Researcher: A tryptophan on a surface loop is the most distinctive residue of this site, on a bacterial phosphoribosyltransferase domain-containing protein.

The target sequence is: METGEHTIVELPELRNCVKVFRDREHAGEVLAGMLAEYRGTDTRVLGILAGGVPVAAAISRALELPLDVAVVSKITLPWNSEMGYGAVAFDGTVQLNDALIQNLGLGPRDVEAGIARTREKVNSRLQRFCAEPAAALAGHGVILVDDGLASGFTLLTAIAAVQHAKPARLWVAVPTGHGDSAQRIAAAVDALYCANVRTTHGFAVADAYEHWSDVSEDDALALLRAARRPHGTVH

The starting minibinder, 82 residues long, is: MDIYELILERAKEFSPEVRKQILEIFYGLADIMSAMGGDMDEERKVADALIEKKIMDMEDEDQKAQMEEFYELVKEWYEENR

This is the structural model for those sequences.
């Protein structure tokens, strides 16, 4: 058998449903229930910036686990900032979408310039969020969190970056995901937790949420800072 | 009707030169989505990127106008099927 069994932990009552979460905070609370066994373990919660952070913050709060960010930035097209042809992660990992590069006729100089710009963006964000060095993940359990799973390109880039740091275990948690992508992610990690697995046509991450809007870096930073403040009563 | 069927049917409405470019978009979209996977929102973004690139590279104003007309059909399809 070429692949072993892959572990996807889902909520069957949510399968193929839409509008199942009020917002990202609620989605994180649902995921925290699925992740209850990690409470009290030596585990870190990493939110993919920016949309993953509200979800991760809810998990971190509910399980009383440390929160940090995973910085992964798309390498966007010069003419379309909505579409990325690669990604750069917090440890310098670069992944490129060769099919997109080939079909759009991007030359090596275009790609090199895009990587360089994106590395600078990643470095700036790491400083802004005071992200812990990747080496701090070594030997710990890691729960890597995003707000949804469509193609999974940026999530796979983050997974590779976390794995370079040699964690003891790597789990992924997303509130909603397309079934095919969920299989691909689960094959790369110890387990995928995905509350709302959908296999229907027309999948969109936003459809899982009643309230869906962009998460600003300012909002993500505020959540991270709140999580890094211990309960003030314990100094 | 999926986006690929739309592309193939509506390509017939355009000049041979523009139709060739539309077919390149069809094959490019299929190739990228086969390799990348993803949802309809990601598919739309890829289609947008491919079409916008063709428009940017066109020098003939009539061909450009035709490609812009085709782009509107694609936008309408995604809006109607969302």
């Amino acid at each position: 058998m070429e692949t072993g069994e892959h572990t996807i932990v889902e909520l069957p009552e949510l399968r193929n449903c839409v509008k199942v979460f009020r917002d990202r905070e609620h989605a994180g609370e649902v995921l925290a229930g699925m992740l209850a066994e990690y409470r009290g373990t030596d585990t870190r919660v990493l939110g993919i910036l920016a949309g993953g952070v509200p979800v991760a913050a809810a998990i971190s709060r509910a399980l009383e686990l440390p929160l940090d960010v995973a910085v992964v930035s798309k390498i966007t097209l010069p003419w379309n900032s909505e579409m990325g042809y690669g990604a750069v992660a917090f440890d310098g990992t670069v992944q490129l979408n060769d099919a997109l590069i080939q079909n759009l006729g991007l030359g090596p100089r275009d790609v090199e310039a895009g990587i360089a710009r994106t590395r600078e963006k990643v470095n700036s964000r790491l400083q802004r969020f005071c992200a812990e060095p990747a080496a701090a993940l070594a030997g710990h359990g890691v729960i890597l969190v995003d707000d949804g799973l469509a193609s999974g390109f940026t999530l796979l880039t983050a997974i590779a970056a976390v794995q370079h740091a040699k964690p003891a275990r790597l789990w992924v948690a997303v509130p909603t995901g397309h079934g095919d992508s969920a299989q691909r992610i689960a094959a790369a990690v110890d387990a995928l937790y995905c509350a709302n697995v959908r296999t229907t046509h027309g999948f969109a991450v936003a459809d899982a949420y009643e309230h869906w809007s962009d998460v600003s870096e300012d909002d993500a930073l505020a959540l991270l800072r709140a999580a890094r403040r211990p309960h003030g009563t314990v100094h | 009707m999926d986006i690929y069927e739309l592309i193939l049917e509506r390509a017939k409405e355009f000049s041979p030169e523009v139709r060739k470019q539309i077919l390149e978009i069809f094959y490019g979209l299929a190739d990228i989505m086969s390799a990348m996977g993803g949802d309809m929102d990601e598919e739309r973004k890829v289609a947008d990127a491919l079409i916008e690139k063709k428009i940017m590279d066109m020098e003939d104003e009539d061909q450009k106008a035709q490609m812009e007309e085709f782009y509107e059909l694609v936008k309408e399809w995604y809006e109607e099927n969302r």

Modeller: That tryptophan is the target's W79. Nothing here comes from an assay, and all structures and effects on binding are computed predictions.

Researcher: The first trial is R19E+G28A, both in the binder's helix 2. R19 has no steady contact, and G28 only grazes the target's N103. What happens?

Modeller: The pair ranks better and becomes the running best. A28 rests against N103, E19 stays clear of the target, and binder I32 loses touch with target A99. The added methyl may fill a gap and steady the helix, but neither swap is tested alone.

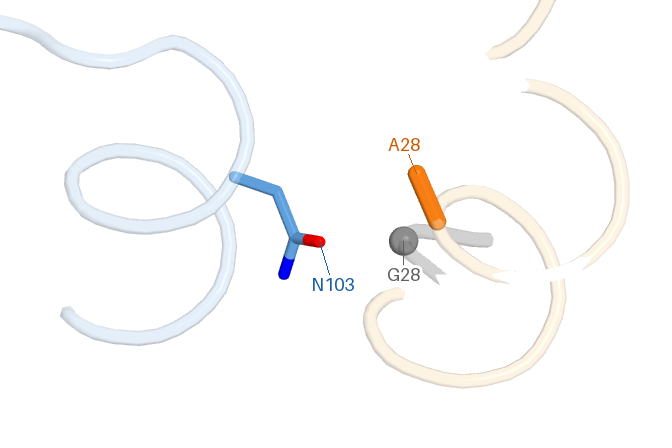
G28A beside target N103, with the old side chain gray, the new one orange and target residues blue. Only one of the repeated predictions is pictured each time, with dashes for its possible hydrogen bonds; the text counts only contacts that most of the models share.

Researcher: What about E42G? In helix 3, E42 lies against the target's S151 and hydrogen-bonds to its side chain and backbone.

Modeller: It ranks worse, so E42 stays. Glycine makes no lasting contact. The lost hydrogen bonds probably matter, and glycine also tends to loosen helices.

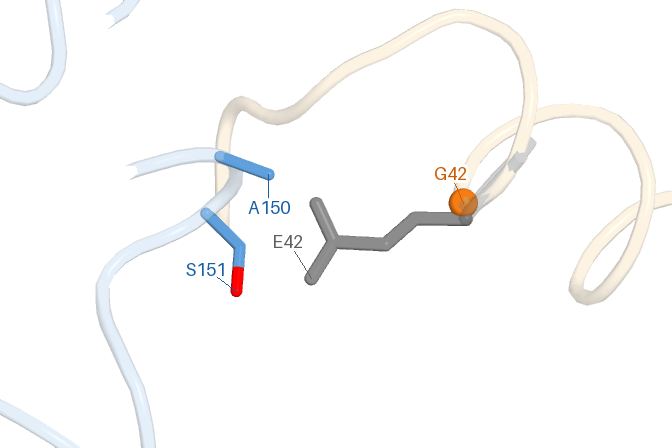
E42G with target A150 and S151.

Researcher: Take D39E+E52K. The binder's loop residue D39 sits against target A150, F203 and A204 and hydrogen-bonds to the V205 backbone. E52, in helix 3, hydrogen-bonds to target N80.

Modeller: This ranks far worse and is dropped. E39 keeps only A150 and F203, K52 just brushes target W79, and binder M40 loses its backbone hydrogen bond to F203. Either the longer acid or the charge reversal could be responsible.

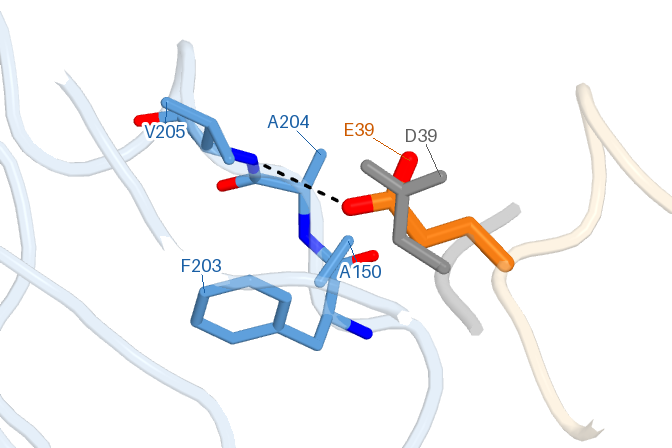
D39E with target A150, F203, A204 and V205.

Researcher: And K45L? K45, in helix 3, lies near the target's K74, another positive charge.

Modeller: The swap is expected to enhance affinity and joins the running best. L45 only skims target E82 and M83, so relief of repulsion is a likelier reason than new packing. Binder I32 also regains target A99, and binder M36 meets target S151.

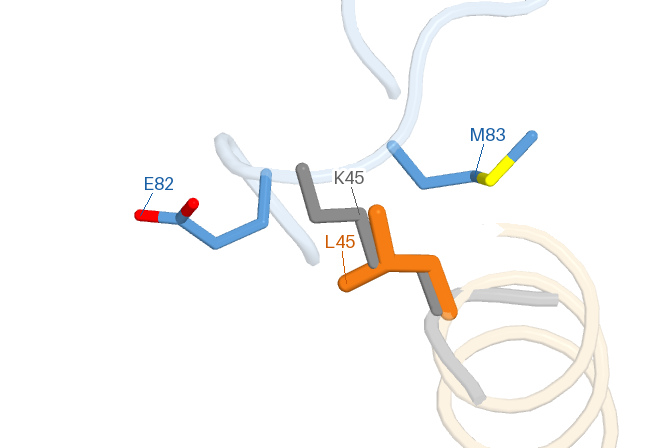
K45L with target E82 and M83.

Researcher: How does A49Y fare? A49, in helix 3, nestles against target M83, and its backbone hydrogen-bonds to target W79.

Modeller: It ranks far lower, and alanine stays. The variant has no reliably predicted placement, so its contacts are unknown. A tyrosine ring is probably too large where the helix runs so close to the target.

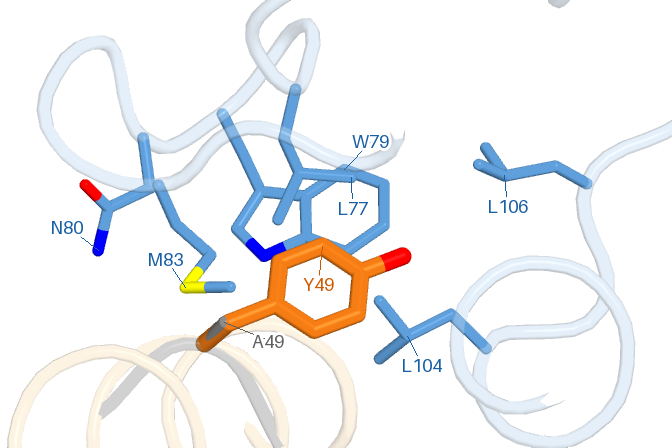
A49Y laid onto the earlier design's pose, with target L77, W79, N80, M83, L104 and L106.

Researcher: Consider D31T+V46Y+R82N. D31, in helix 2, hydrogen-bonds to target N103, and V46, in helix 3, leans on target M83. The binder's terminal R82 scarcely reaches target A204.

Modeller: Together they rank far worse and are discarded. T31 loses the hydrogen bond, Y46 touches target L100 as well as M83, and N82 holds no contact. Binder M36 shifts from target S151 to N97. The missing bond and the bulky ring are both plausible causes.

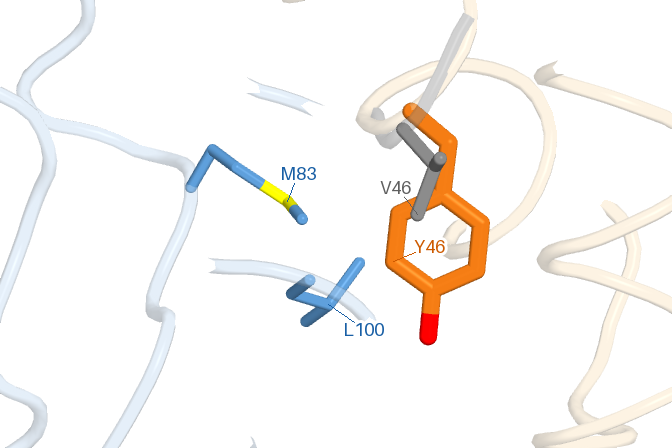
V46Y with target M83 and L100.

Researcher: What does R82M do, at that same binder terminus near target A204?

Modeller: The ranking is about level, and the running best keeps R82. M82 finds no steady partner, which suggests that the arginine's glancing contact adds little.

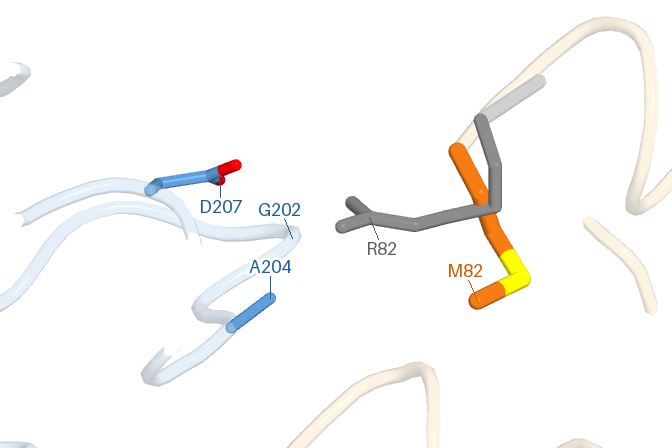
R82M with target G202, A204 and D207.

Researcher: Then D39F, replacing the loop aspartate that touches target A150, F203 and A204 and bonds to the V205 backbone?

Modeller: It is expected to reduce affinity and is set aside. F39 contacts target A150, S151, H178 and F203, but gives up A204 and V205. Binder E42 loses its bond to the S151 backbone, while binder I32 and M36 leave target A99 and S151 respectively. The ring cannot replace the hydrogen bond and seems to disturb its neighbours.

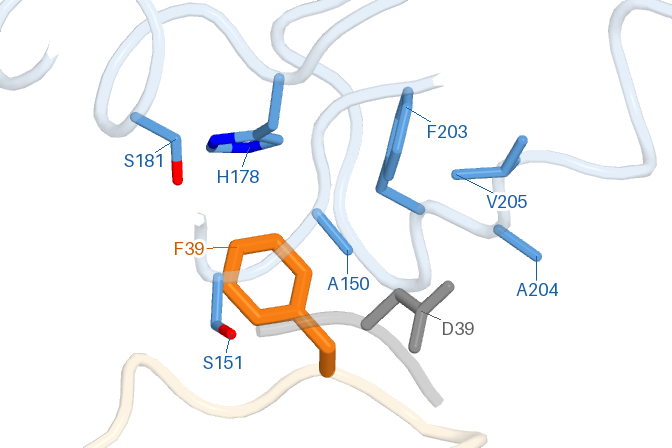
D39F with target A150, S151, H178, S181, F203, A204 and V205.

Researcher: What about V46L, where the valine rests on target M83?

Modeller: Leucine ranks lower, so valine remains. L46 keeps M83 and adds target L100, and binder L45 settles onto target E82. Those gains don't explain the result, though the space may simply suit a compact side chain.

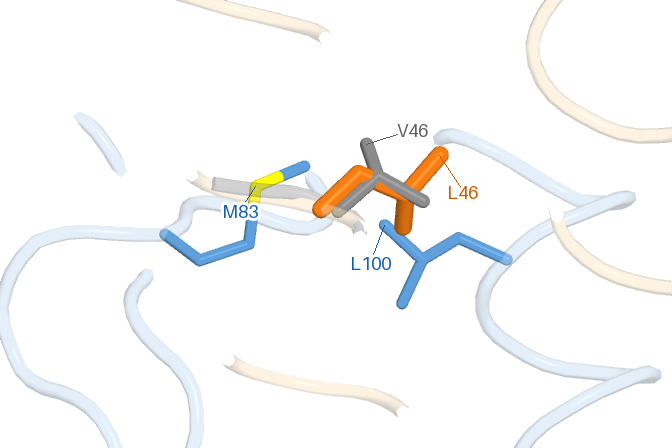
V46L with target M83 and L100.

Researcher: Now F26Y+I32V+M40Y. In helix 2, F26 has no steady contact and I32 lies against target A99, L100 and N103. M40, in helix 3, shares a backbone hydrogen bond with target F203.

Modeller: The combination ranks higher and becomes the running best. V32 and Y40 preserve their predecessors' contacts, Y26 makes none that last, and binder L45 now rests on target E82. So little changes that the cause is unclear, and no single swap can take the credit.

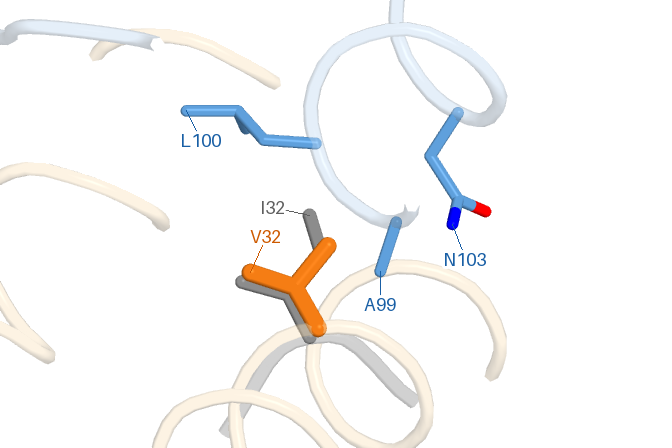
I32V with target A99, L100 and N103.

Researcher: How about D48E+E52K in helix 3? D48 grazes the target's N80, and E52 hydrogen-bonds to it.

Modeller: The pair ranks worse and is not kept. E48 loses contact, and K52 lies against target W79 instead of bonding to N80. Both trials containing E52K lose that bond and fall back, which suggests it is useful, although each includes another swap.

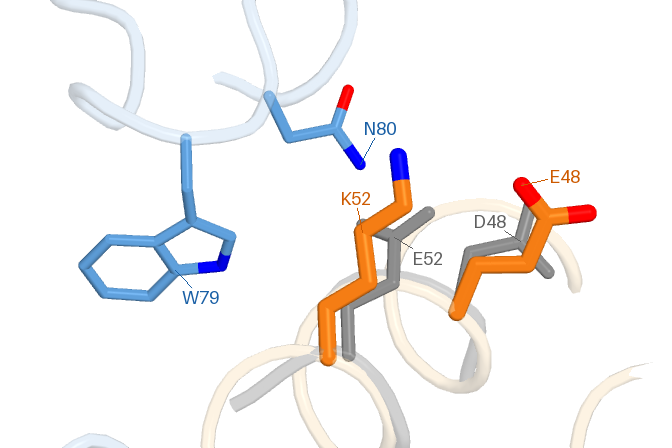
E52K+D48E with target W79 and N80.

Researcher: Take D31E+L45V. D31 hydrogen-bonds to target N103, and L45 sits on target E82.

Modeller: These are expected to reduce affinity sharply, so neither is adopted. E31 still bonds to N103, and V45 touches both E82 and target M83, so the contacts offer no explanation. Valine's weaker preference for helices or the longer acid's flexibility might contribute.

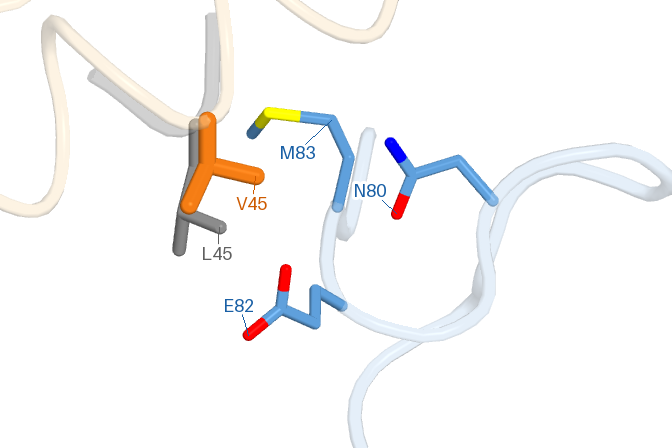
L45V with target N80, E82 and M83.

Researcher: And V46M+L50Y+E52L, all in helix 3? The old residues touch target M83, touch target L104 and hydrogen-bond to target N80, respectively.

Modeller: This set ranks far lower and is dropped. Its position on the target is too uncertain to read contacts from. Enlarging two nonpolar contact residues while removing a polar partner may spoil the fit, but the effects cannot be separated.

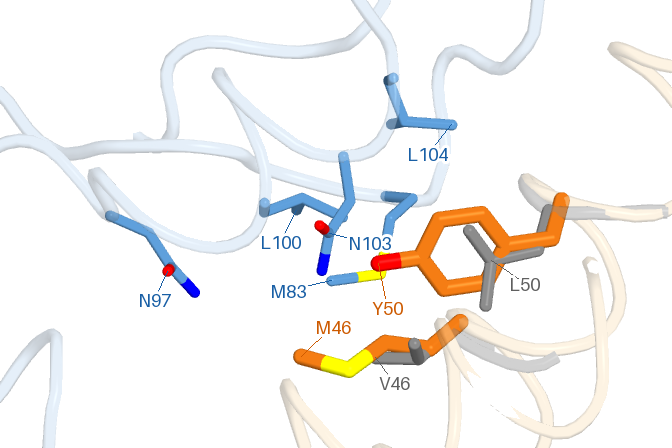
L50Y+V46M with target M83, N97, L100, N103 and L104.

Researcher: What of L45P+D48S? L45 rests on target E82, and D48 lightly touches target N80.

Modeller: The variant ranks far worse, leaving the running best unchanged. P45 contacts target M83, and S48 still skims N80. Binder E42 gains a salt bridge to target K74 but loses its bond to the S151 backbone, and binder D39 leaves target F203 and A204. Proline plausibly distorts helix 3 and the loop before it.

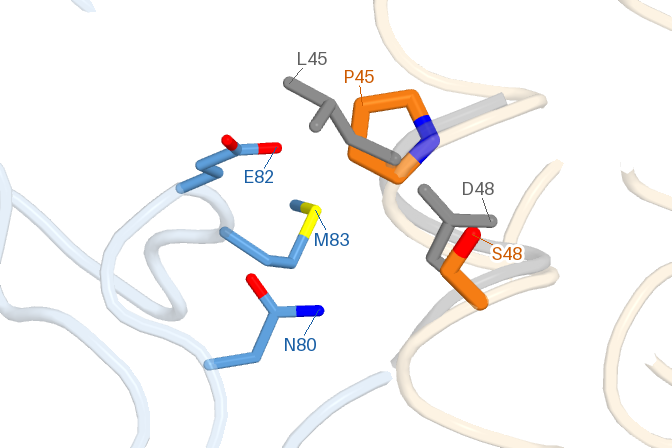
L45P+D48S with target N80, E82 and M83.

Researcher: Consider D39M+E42W. D39 currently lies against target A150, F203 and A204, and E42 hydrogen-bonds to target S151.

Modeller: A large reduction in affinity is expected, and both acids stay. M39 touches only S151, while W42 contacts S151 and target M83 without the hydrogen bonds. Binder Y40 loses its backbone bond to F203, and binder L45 leaves target E82. Nonpolar bulk seems a poor substitute for the acids here.

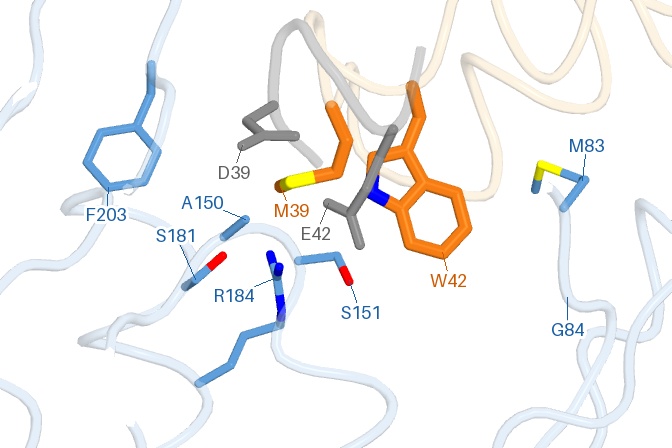
E42W+D39M with target M83, G84, A150, S151, S181, R184 and F203.

Researcher: And D39P, at that loop position against target A150, F203 and A204?

Modeller: It ranks lower and is not carried forward. P39 merely brushes target D180 and H201. Binder Y40 and E42 lose their bonds to the backbones of target F203 and S151, and binder L45 leaves target E82. As with the other replacements, the local fit seems to depend on aspartate's short, polar side chain.

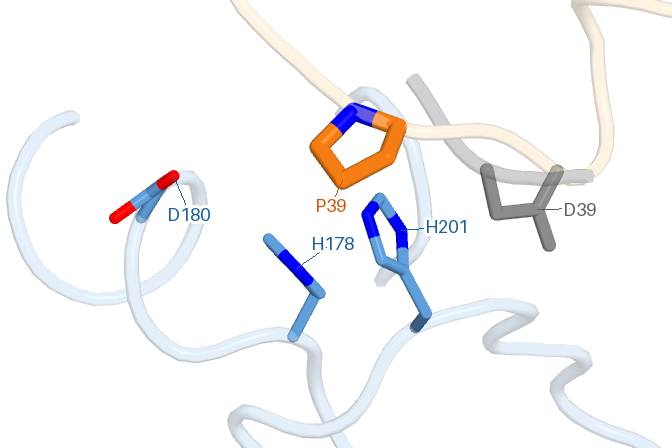
D39P with target H178, D180 and H201, the old binder laid onto the new pose.

Researcher: Which design comes out best overall?

Modeller: The one carrying R19E+F26Y+G28A+I32V+M40Y+K45L. It ranks far better than the start, and its interface is predicted with confidence.

Its sequence is: MDIYELILERAKEFSPEVEKQILEIYYALADVMSAMGGDYDEERLVADALIEKKIMDMEDEDQKAQMEEFYELVKEWYEENR

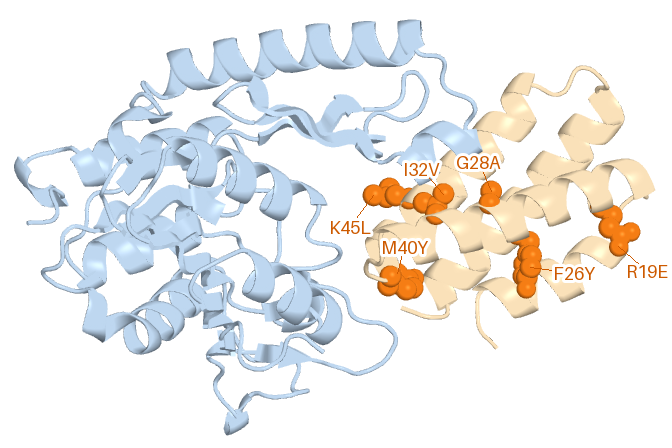
The whole final complex, with the target pale blue, the binder pale orange and side chains that differ from the start as orange spheres.

Researcher: So what does this target want from a binder?

Modeller: The predictions favor acids at binder positions 39 and 42: a short aspartate against target A150, F203 and A204, and a glutamate bonding to target S151. Beside them, binder M36 touches S151 and the Y40 backbone bonds to F203.

Along helix 3, they favor compact V46 and A49 against target M83, and uncharged L45 rather than a lysine near target K74. Binder L50, K53 and M56 cover the target's W79 and L104, though none is tested alone. In helix 2, small nonpolar A28 and V32 meet the target's helix around N103. Binder D31 and E52, bonding to target N103 and N80, look worth keeping, on evidence from combined swaps only.

The predictions argue against extra bulk at binder positions 46 and 49, against replacing D39 or E42, and probably against proline in helix 3. Touching more of the target does not by itself improve predicted affinity.